# Mutating an antibody Fv against a DM2 domain-containing protein

The target was a DM2 domain-containing protein from Petrosaviidae, or possibly one domain of it: MAECPKKVASLIDLANLPTTLREFVGQSQISRLGCFIRVWSYIKDHNLQDQNNKNLVNCDDKLKSILLGKPQVDLAELPMLIKLHFPTEPKR

The starting binder was an antibody Fv: VH: EVQLVQSGAEVKKPGSSVKVSCKASGYSSLYQYVHWVRQAPGQGLEWIGEIFPEVGDTKYNQKFKDRATLTVDKSTSTAYMELSSLRSEDTAVYYCARISSLDNSNAFGVWGQGTLVTVSS VL: DIQMTQSPSSVSASVGDRVTITCKASQSISDALAWYQQKPGKSPKLLIYKASTLASGVPSRFSDSGSGTDFTLTISSLQPEDFATYFCQQIRSDPYTFGGGTKVEIK

The two are predicted to dock like this:
């Protein structure tokens, strides 16, 4: 049977990043909240919110590389898509 | 569905400030904009501004920029609109609103019940 | 800022009448227009967005035509519950400006 479910790292806990997210954020460790803020800043700086619905993001190639290749995502999806990069393994 | 519940009516004197609350009940999302709109008695609607709760980023209608402050308490999922230096022209019903989920528009599909603010001398 | 001019300011009508309300934007907003219904003492209710899409639960007697700058809300056969004030809103760019409203009153 599967191991007991592990709690995903909290929004403020620092975690080691996988390669693609590390390249995007430019750091080897960041919290989930910190990562969300970096993605948010990128979206705003590159004007990636959809003009007709600002809840939607039209992903450029760089964002696609960390968001499952999706061409468009809802802002409410971002925390889940970011969470997929963070470890759920037990602490050694 | 998400419901937005606002604080009760207030009576204020000119020159004072008011802070209206807007709490999301049911499914809460820090990843959805909260907008503020007002309606003076017998008048049309004015957009005051918006806030993105998770980050706290705001944008204001220039008319209100110097007097309005939008904030969020993330722990309670409660947005606030504060308006300072009140005058009688600020007498209005104040609404919080959100863009309806995934309907591909900036239209306001979810509204709070409104908060009457009366400014009288 | 994009100005929204709505006309008429009021209309007197009977149940069953066809009612039209116009909304003009000061510059093109493509199809980025919403319509709201507001009854006395109540919050606005979204009727139509993207100029032609009915919000969930809105009866088919409500429709919109137009794009760019000129838009028309039509109520094909007015019902008792349709006596209200109607607002258009441009949703293209902030500040998201509203029309002045049209009060539909019983004749």

All structures here were computed, and every verdict on binding came from a prediction of interface quality rather than a measurement. Residues are numbered sequentially along each chain, not by an antibody scheme.

The site had a hydrophobic part and a polar part. Target helices presented F36, W40, L75, A76 and P79, covered mainly by heavy-chain Y31, F52 and V55. A target loop presented Q49 and Q51 through K54, met by heavy-chain Y33, E50 and N106 and light-chain R92. Each mutant was built on, and compared with, the best design so far, called the working design.

1. Heavy-chain Y31N, in CDR-H1, came out behind in the prediction and was dropped. The tyrosine had rested against target F36, A76 and P79, whereas the asparagine could not be placed reliably. A small polar amide was probably a poor cover for this hydrophobic patch.

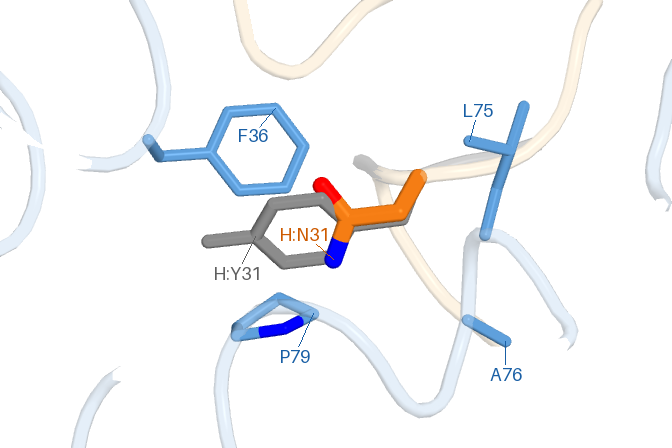
Heavy-chain Y31N is shown with the old side chain gray, the new one orange, and target F36, L75, A76 and P79 blue. Here and below, any dashes link polar atoms that lie close in one sampled model; the text counts only contacts that most of the models share.

2. Heavy-chain E54M, in CDR-H2, raised predicted affinity and entered the working design. Glutamate had lain against target F36; methionine kept that contact and also reached target L33. A flexible nonpolar side chain likely suited these neighbors better than a carboxylate, which is costly to shield from water.

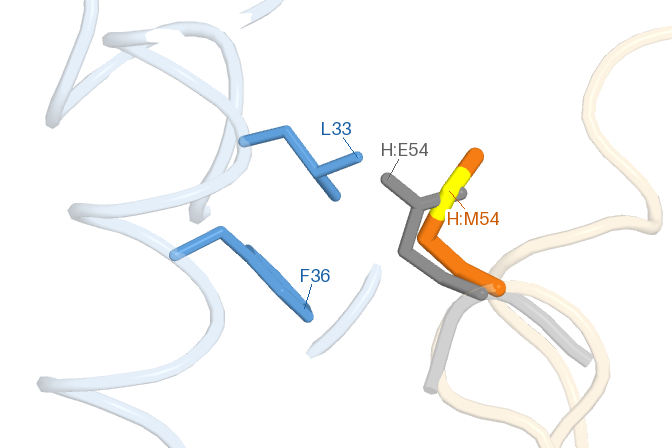
Heavy-chain E54M is shown beside target L33 and F36.

3. Heavy-chain I99V and N106D, both in CDR-H3, were strongly disfavored by the calculation and discarded. I99 had only grazed the target, but N106 had hydrogen-bonded to the backbone of target Q51, N52 and K54. The mutant gave no dependable geometry. Aspartate lacks the amide's hydrogen-bond donor, a plausible cause that this pair could not isolate.

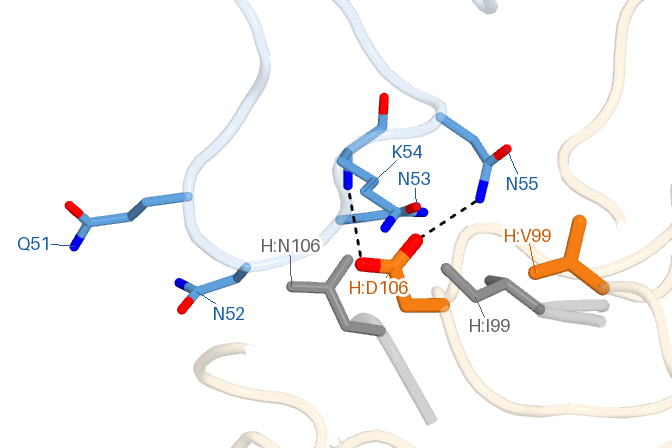
Heavy-chain N106D and I99V are shown along target Q51 through N55.

4. With heavy-chain E50Q, in CDR-H2, predicted affinity fell, so glutamate stayed. Its salt bridge with target K54 became a hydrogen bond. Heavy-chain Y33 also lost a hydrogen bond to target K44, and heavy-chain V55 left target F36. The lysine appeared to prefer a charged partner over a neutral one of similar shape.

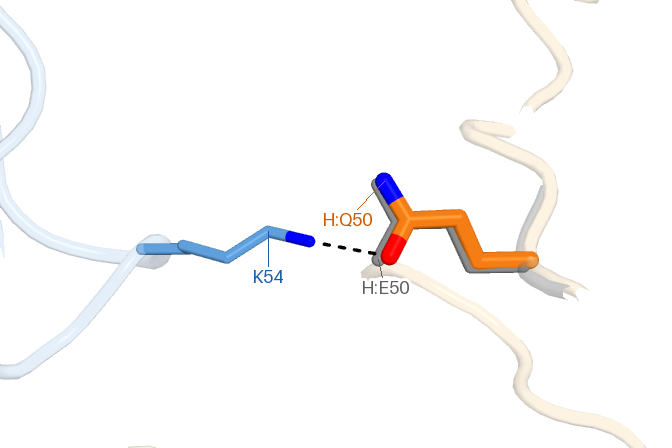
Heavy-chain E50Q is shown with target K54.

5. Heavy-chain Y33F, I99N and N106Q together underperformed badly in silico and were set aside. Y33, in CDR-H1, had hydrogen-bonded to target K44 and Q49, which a phenylalanine side chain cannot do, and glutamine lengthened the amide facing the target backbone. Either could have mattered, but the mutant's placement was too uncertain to tell.

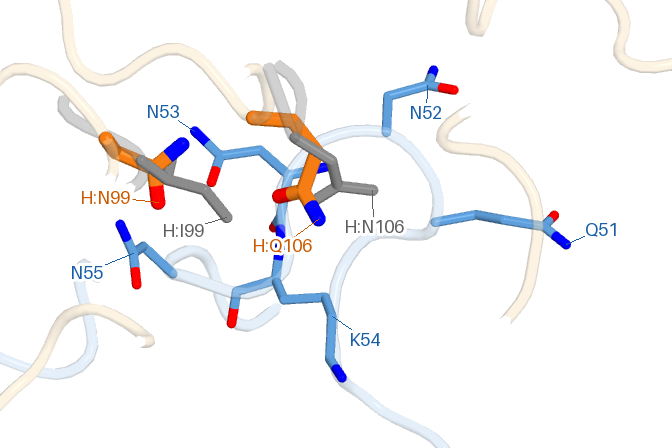
Heavy-chain N106Q and I99N are overlaid on the earlier design's pose, beside target Q51 through N55.

6. Heavy-chain V55D and S105H came out far behind in the prediction and were not kept. V55, in CDR-H2, had nestled against target F36 and W40, while S105, in CDR-H3, had only brushed target N52 and N53. Neither replacement could be positioned with confidence. A charge beside the aromatic rings seemed the likelier problem.

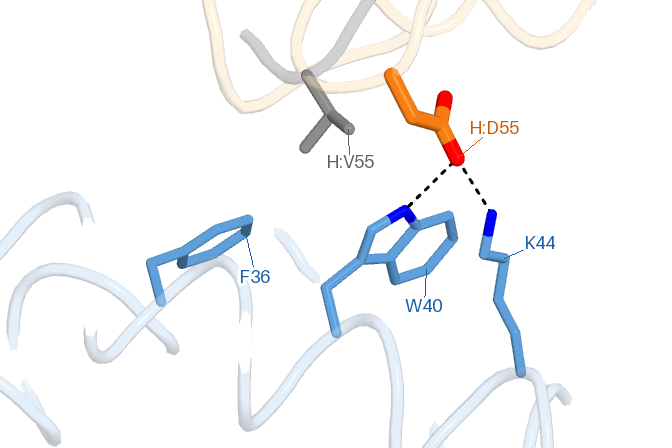
Heavy-chain V55D is shown near target F36, W40 and K44.

7. With heavy-chain S101T and N106V, predicted affinity fell sharply, and the working design stood. Position 101 made no consistent contact in either form. Valine still touched target N53, but the hydrogen bonds from position 106 to the loop backbone vanished and the binder shifted. This suggested that the asparagine had helped hold the antibody in register.

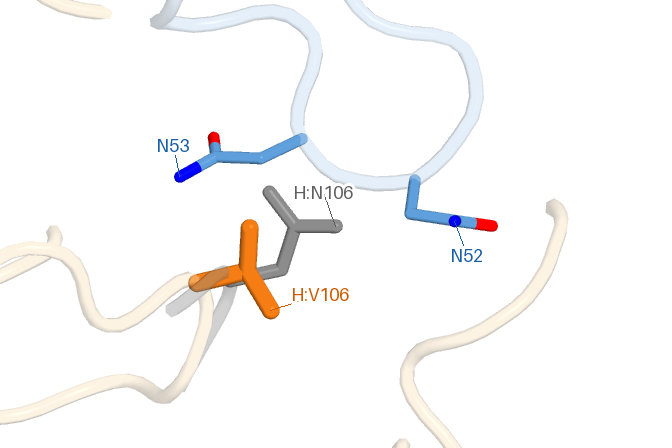
Heavy-chain N106V is shown by target N52 and N53, with the old binder overlaid on the new pose.

8. The calculation strongly disfavored heavy-chain Y31F with S105D, and both were dropped. Phenylalanine kept the contacts with target F36, A76 and P79, and aspartate, like serine, only skimmed target N52 and N53. Heavy-chain Y33 lost its hydrogen bond to target K44, but the contacts did not explain so large a decline.

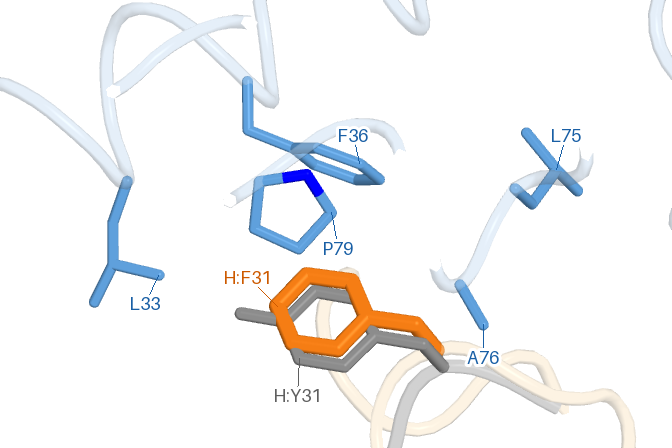
Heavy-chain Y31F is shown among target L33, F36, L75, A76 and P79.

9. Heavy-chain Q32R with D103L outperformed the working design in silico, and both were carried forward. In CDR-H1, glutamine had scarcely reached target N55; arginine lay against it and formed a salt bridge with target D74. Position 103, in CDR-H3, kept its backbone hydrogen bond to target N53. The new charge pair was the likeliest explanation, although neither mutation was tried alone.

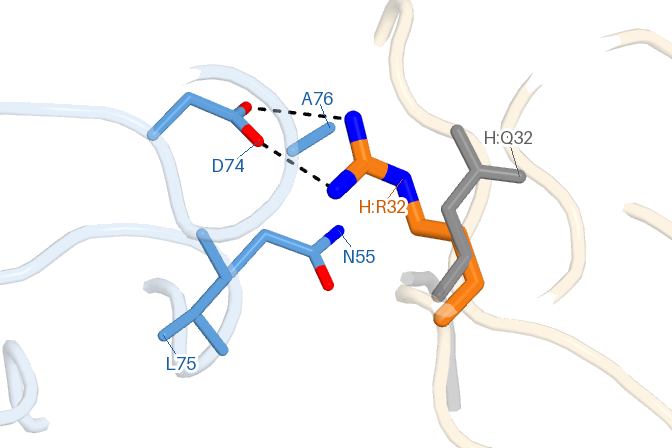
Heavy-chain Q32R is shown with target N55, D74, L75 and A76.

10. Heavy-chain S28T, in CDR-H1, left predicted affinity essentially unchanged and was not adopted. Both residues made only glancing contact with target A76, so the added methyl group probably had little to engage.

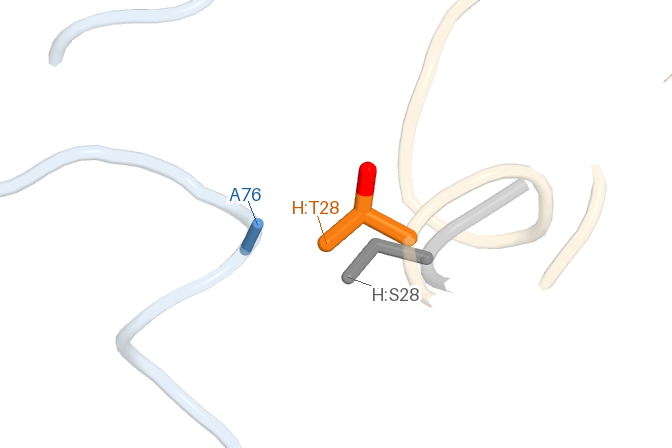
Heavy-chain S28T is shown near target A76.

11. Heavy-chain Y33W and N104D with light-chain Y96L fell far behind in the prediction and were discarded. Tryptophan still leaned on target W40 and K54 but lost the hydrogen bond to target Q49. Position 104 lost its hydrogen bond to target N53, and light-chain position 96 no longer held target K54. A new salt bridge from heavy-chain D57 to target K44 apparently could not compensate.

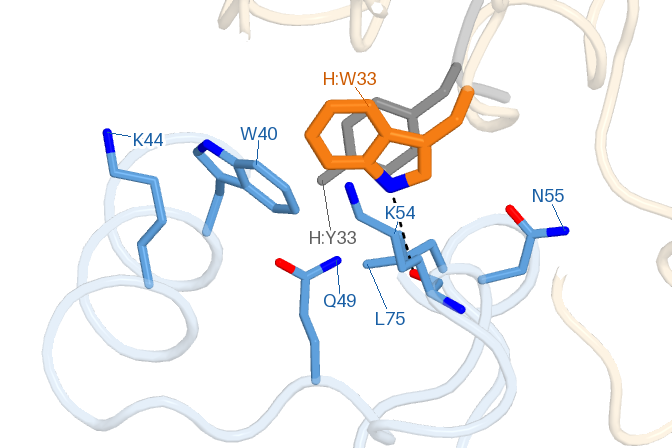
Heavy-chain Y33W is shown with target W40, K44, Q49 and K54.

12. Predicted affinity dropped steeply with heavy-chain F52V, I99N and N106Q, so none was kept. F52, in CDR-H2, had spanned target F36, W40 and L75; valine reached only W40. Glutamine at 106 still bonded to the backbone of target K54, but no longer to Q51 or N52. These losses seemed to outweigh the gains, which included a hydrogen bond from heavy-chain N99 to target N55.

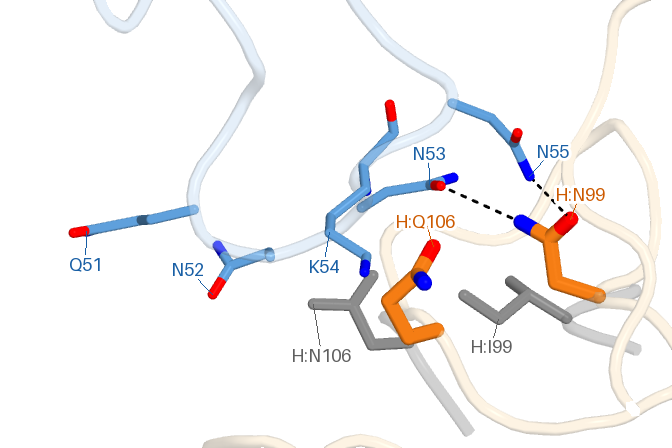
Heavy-chain N106Q and I99N are shown beside target Q51 through N55.

13. Heavy-chain D57N and I99F with light-chain R92Y underperformed by a wide margin in silico and were rejected. Position 57, in CDR-H2, stayed against target W40 but lost its hydrogen bond, perhaps because an amide is a weaker acceptor for the indole NH than a carboxylate. Phenylalanine at 99 touched target K54, as isoleucine had, and light-chain position 92 loosened from target Q51. The individual effects could not be separated.

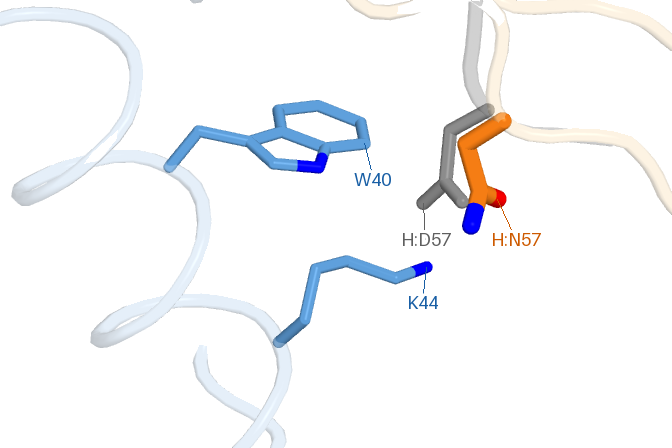
Heavy-chain D57N is shown with target W40 and K44.

14. Light-chain S30G, in CDR-L1, came out about level in the prediction, and serine stayed. Neither residue had a persistent contact with the target.

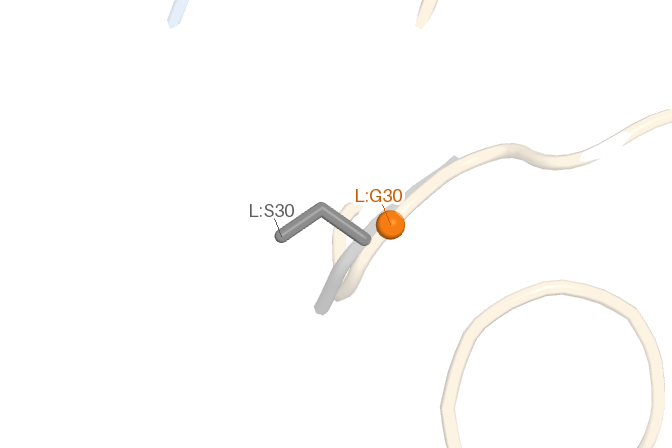
Light-chain S30G is shown with no target residue close enough to draw.

15. Light-chain R92Y, P95I and Y96R, all in CDR-L3, were favored by the calculation and joined the working design. Position 92 gave up its contact with target Q51, position 95 still made no lasting contact, and position 96 went from resting on target K54 to grazing it. These changes did not explain the gain.

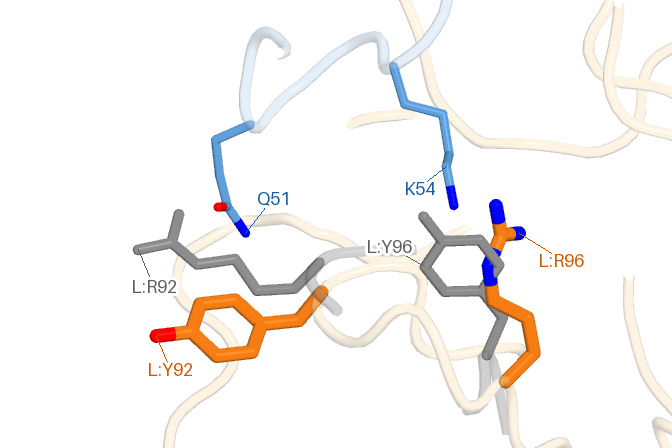
Light-chain R92Y and Y96R are shown with target Q51 and K54.

The best design came out far ahead of the start in the prediction. It carried heavy-chain Q32R, E54M and D103L, and light-chain R92Y, P95I and Y96R: VH: EVQLVQSGAEVKKPGSSVKVSCKASGYSSLYRYVHWVRQAPGQGLEWIGEIFPMVGDTKYNQKFKDRATLTVDKSTSTAYMELSSLRSEDTAVYYCARISSLLNSNAFGVWGQGTLVTVSS VL: DIQMTQSPSSVSASVGDRVTITCKASQSISDALAWYQQKPGKSPKLLIYKASTLASGVPSRFSDSGSGTDFTLTISSLQPEDFATYFCQQIYSDIRTFGGGTKVEIK

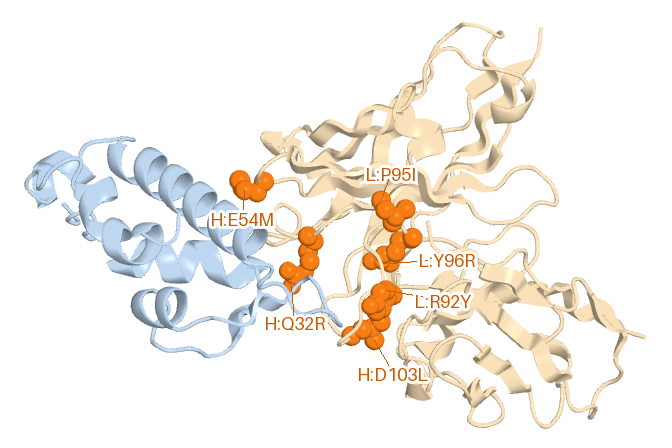
The final complex is shown with the target pale blue, the binder pale orange, and side chains that differ from the start as orange spheres.

Over the target's helices, the predictions favored nonpolar cover: aromatic rings at heavy-chain 31 and 52, methionine at 54 and valine at 55, all around target F36. Target charges were best met by opposite ones. In the final model, heavy-chain R32 paired with target D74, while heavy-chain E50 and light-chain D94 paired with target K54. The favored designs also kept hydrogen bonds from heavy-chain Y33 to target Q49, heavy-chain D57 to target W40, and heavy-chain N106 to the target loop's backbone.

The predictions argued against a small polar residue at heavy-chain 31, against neutralizing heavy-chain E50 and, less directly, against a charge at heavy-chain 55. Every mutant that replaced heavy-chain Y33 or N106 fell far behind in silico, although always alongside other mutations, so tyrosine and asparagine remained the best-supported choices there.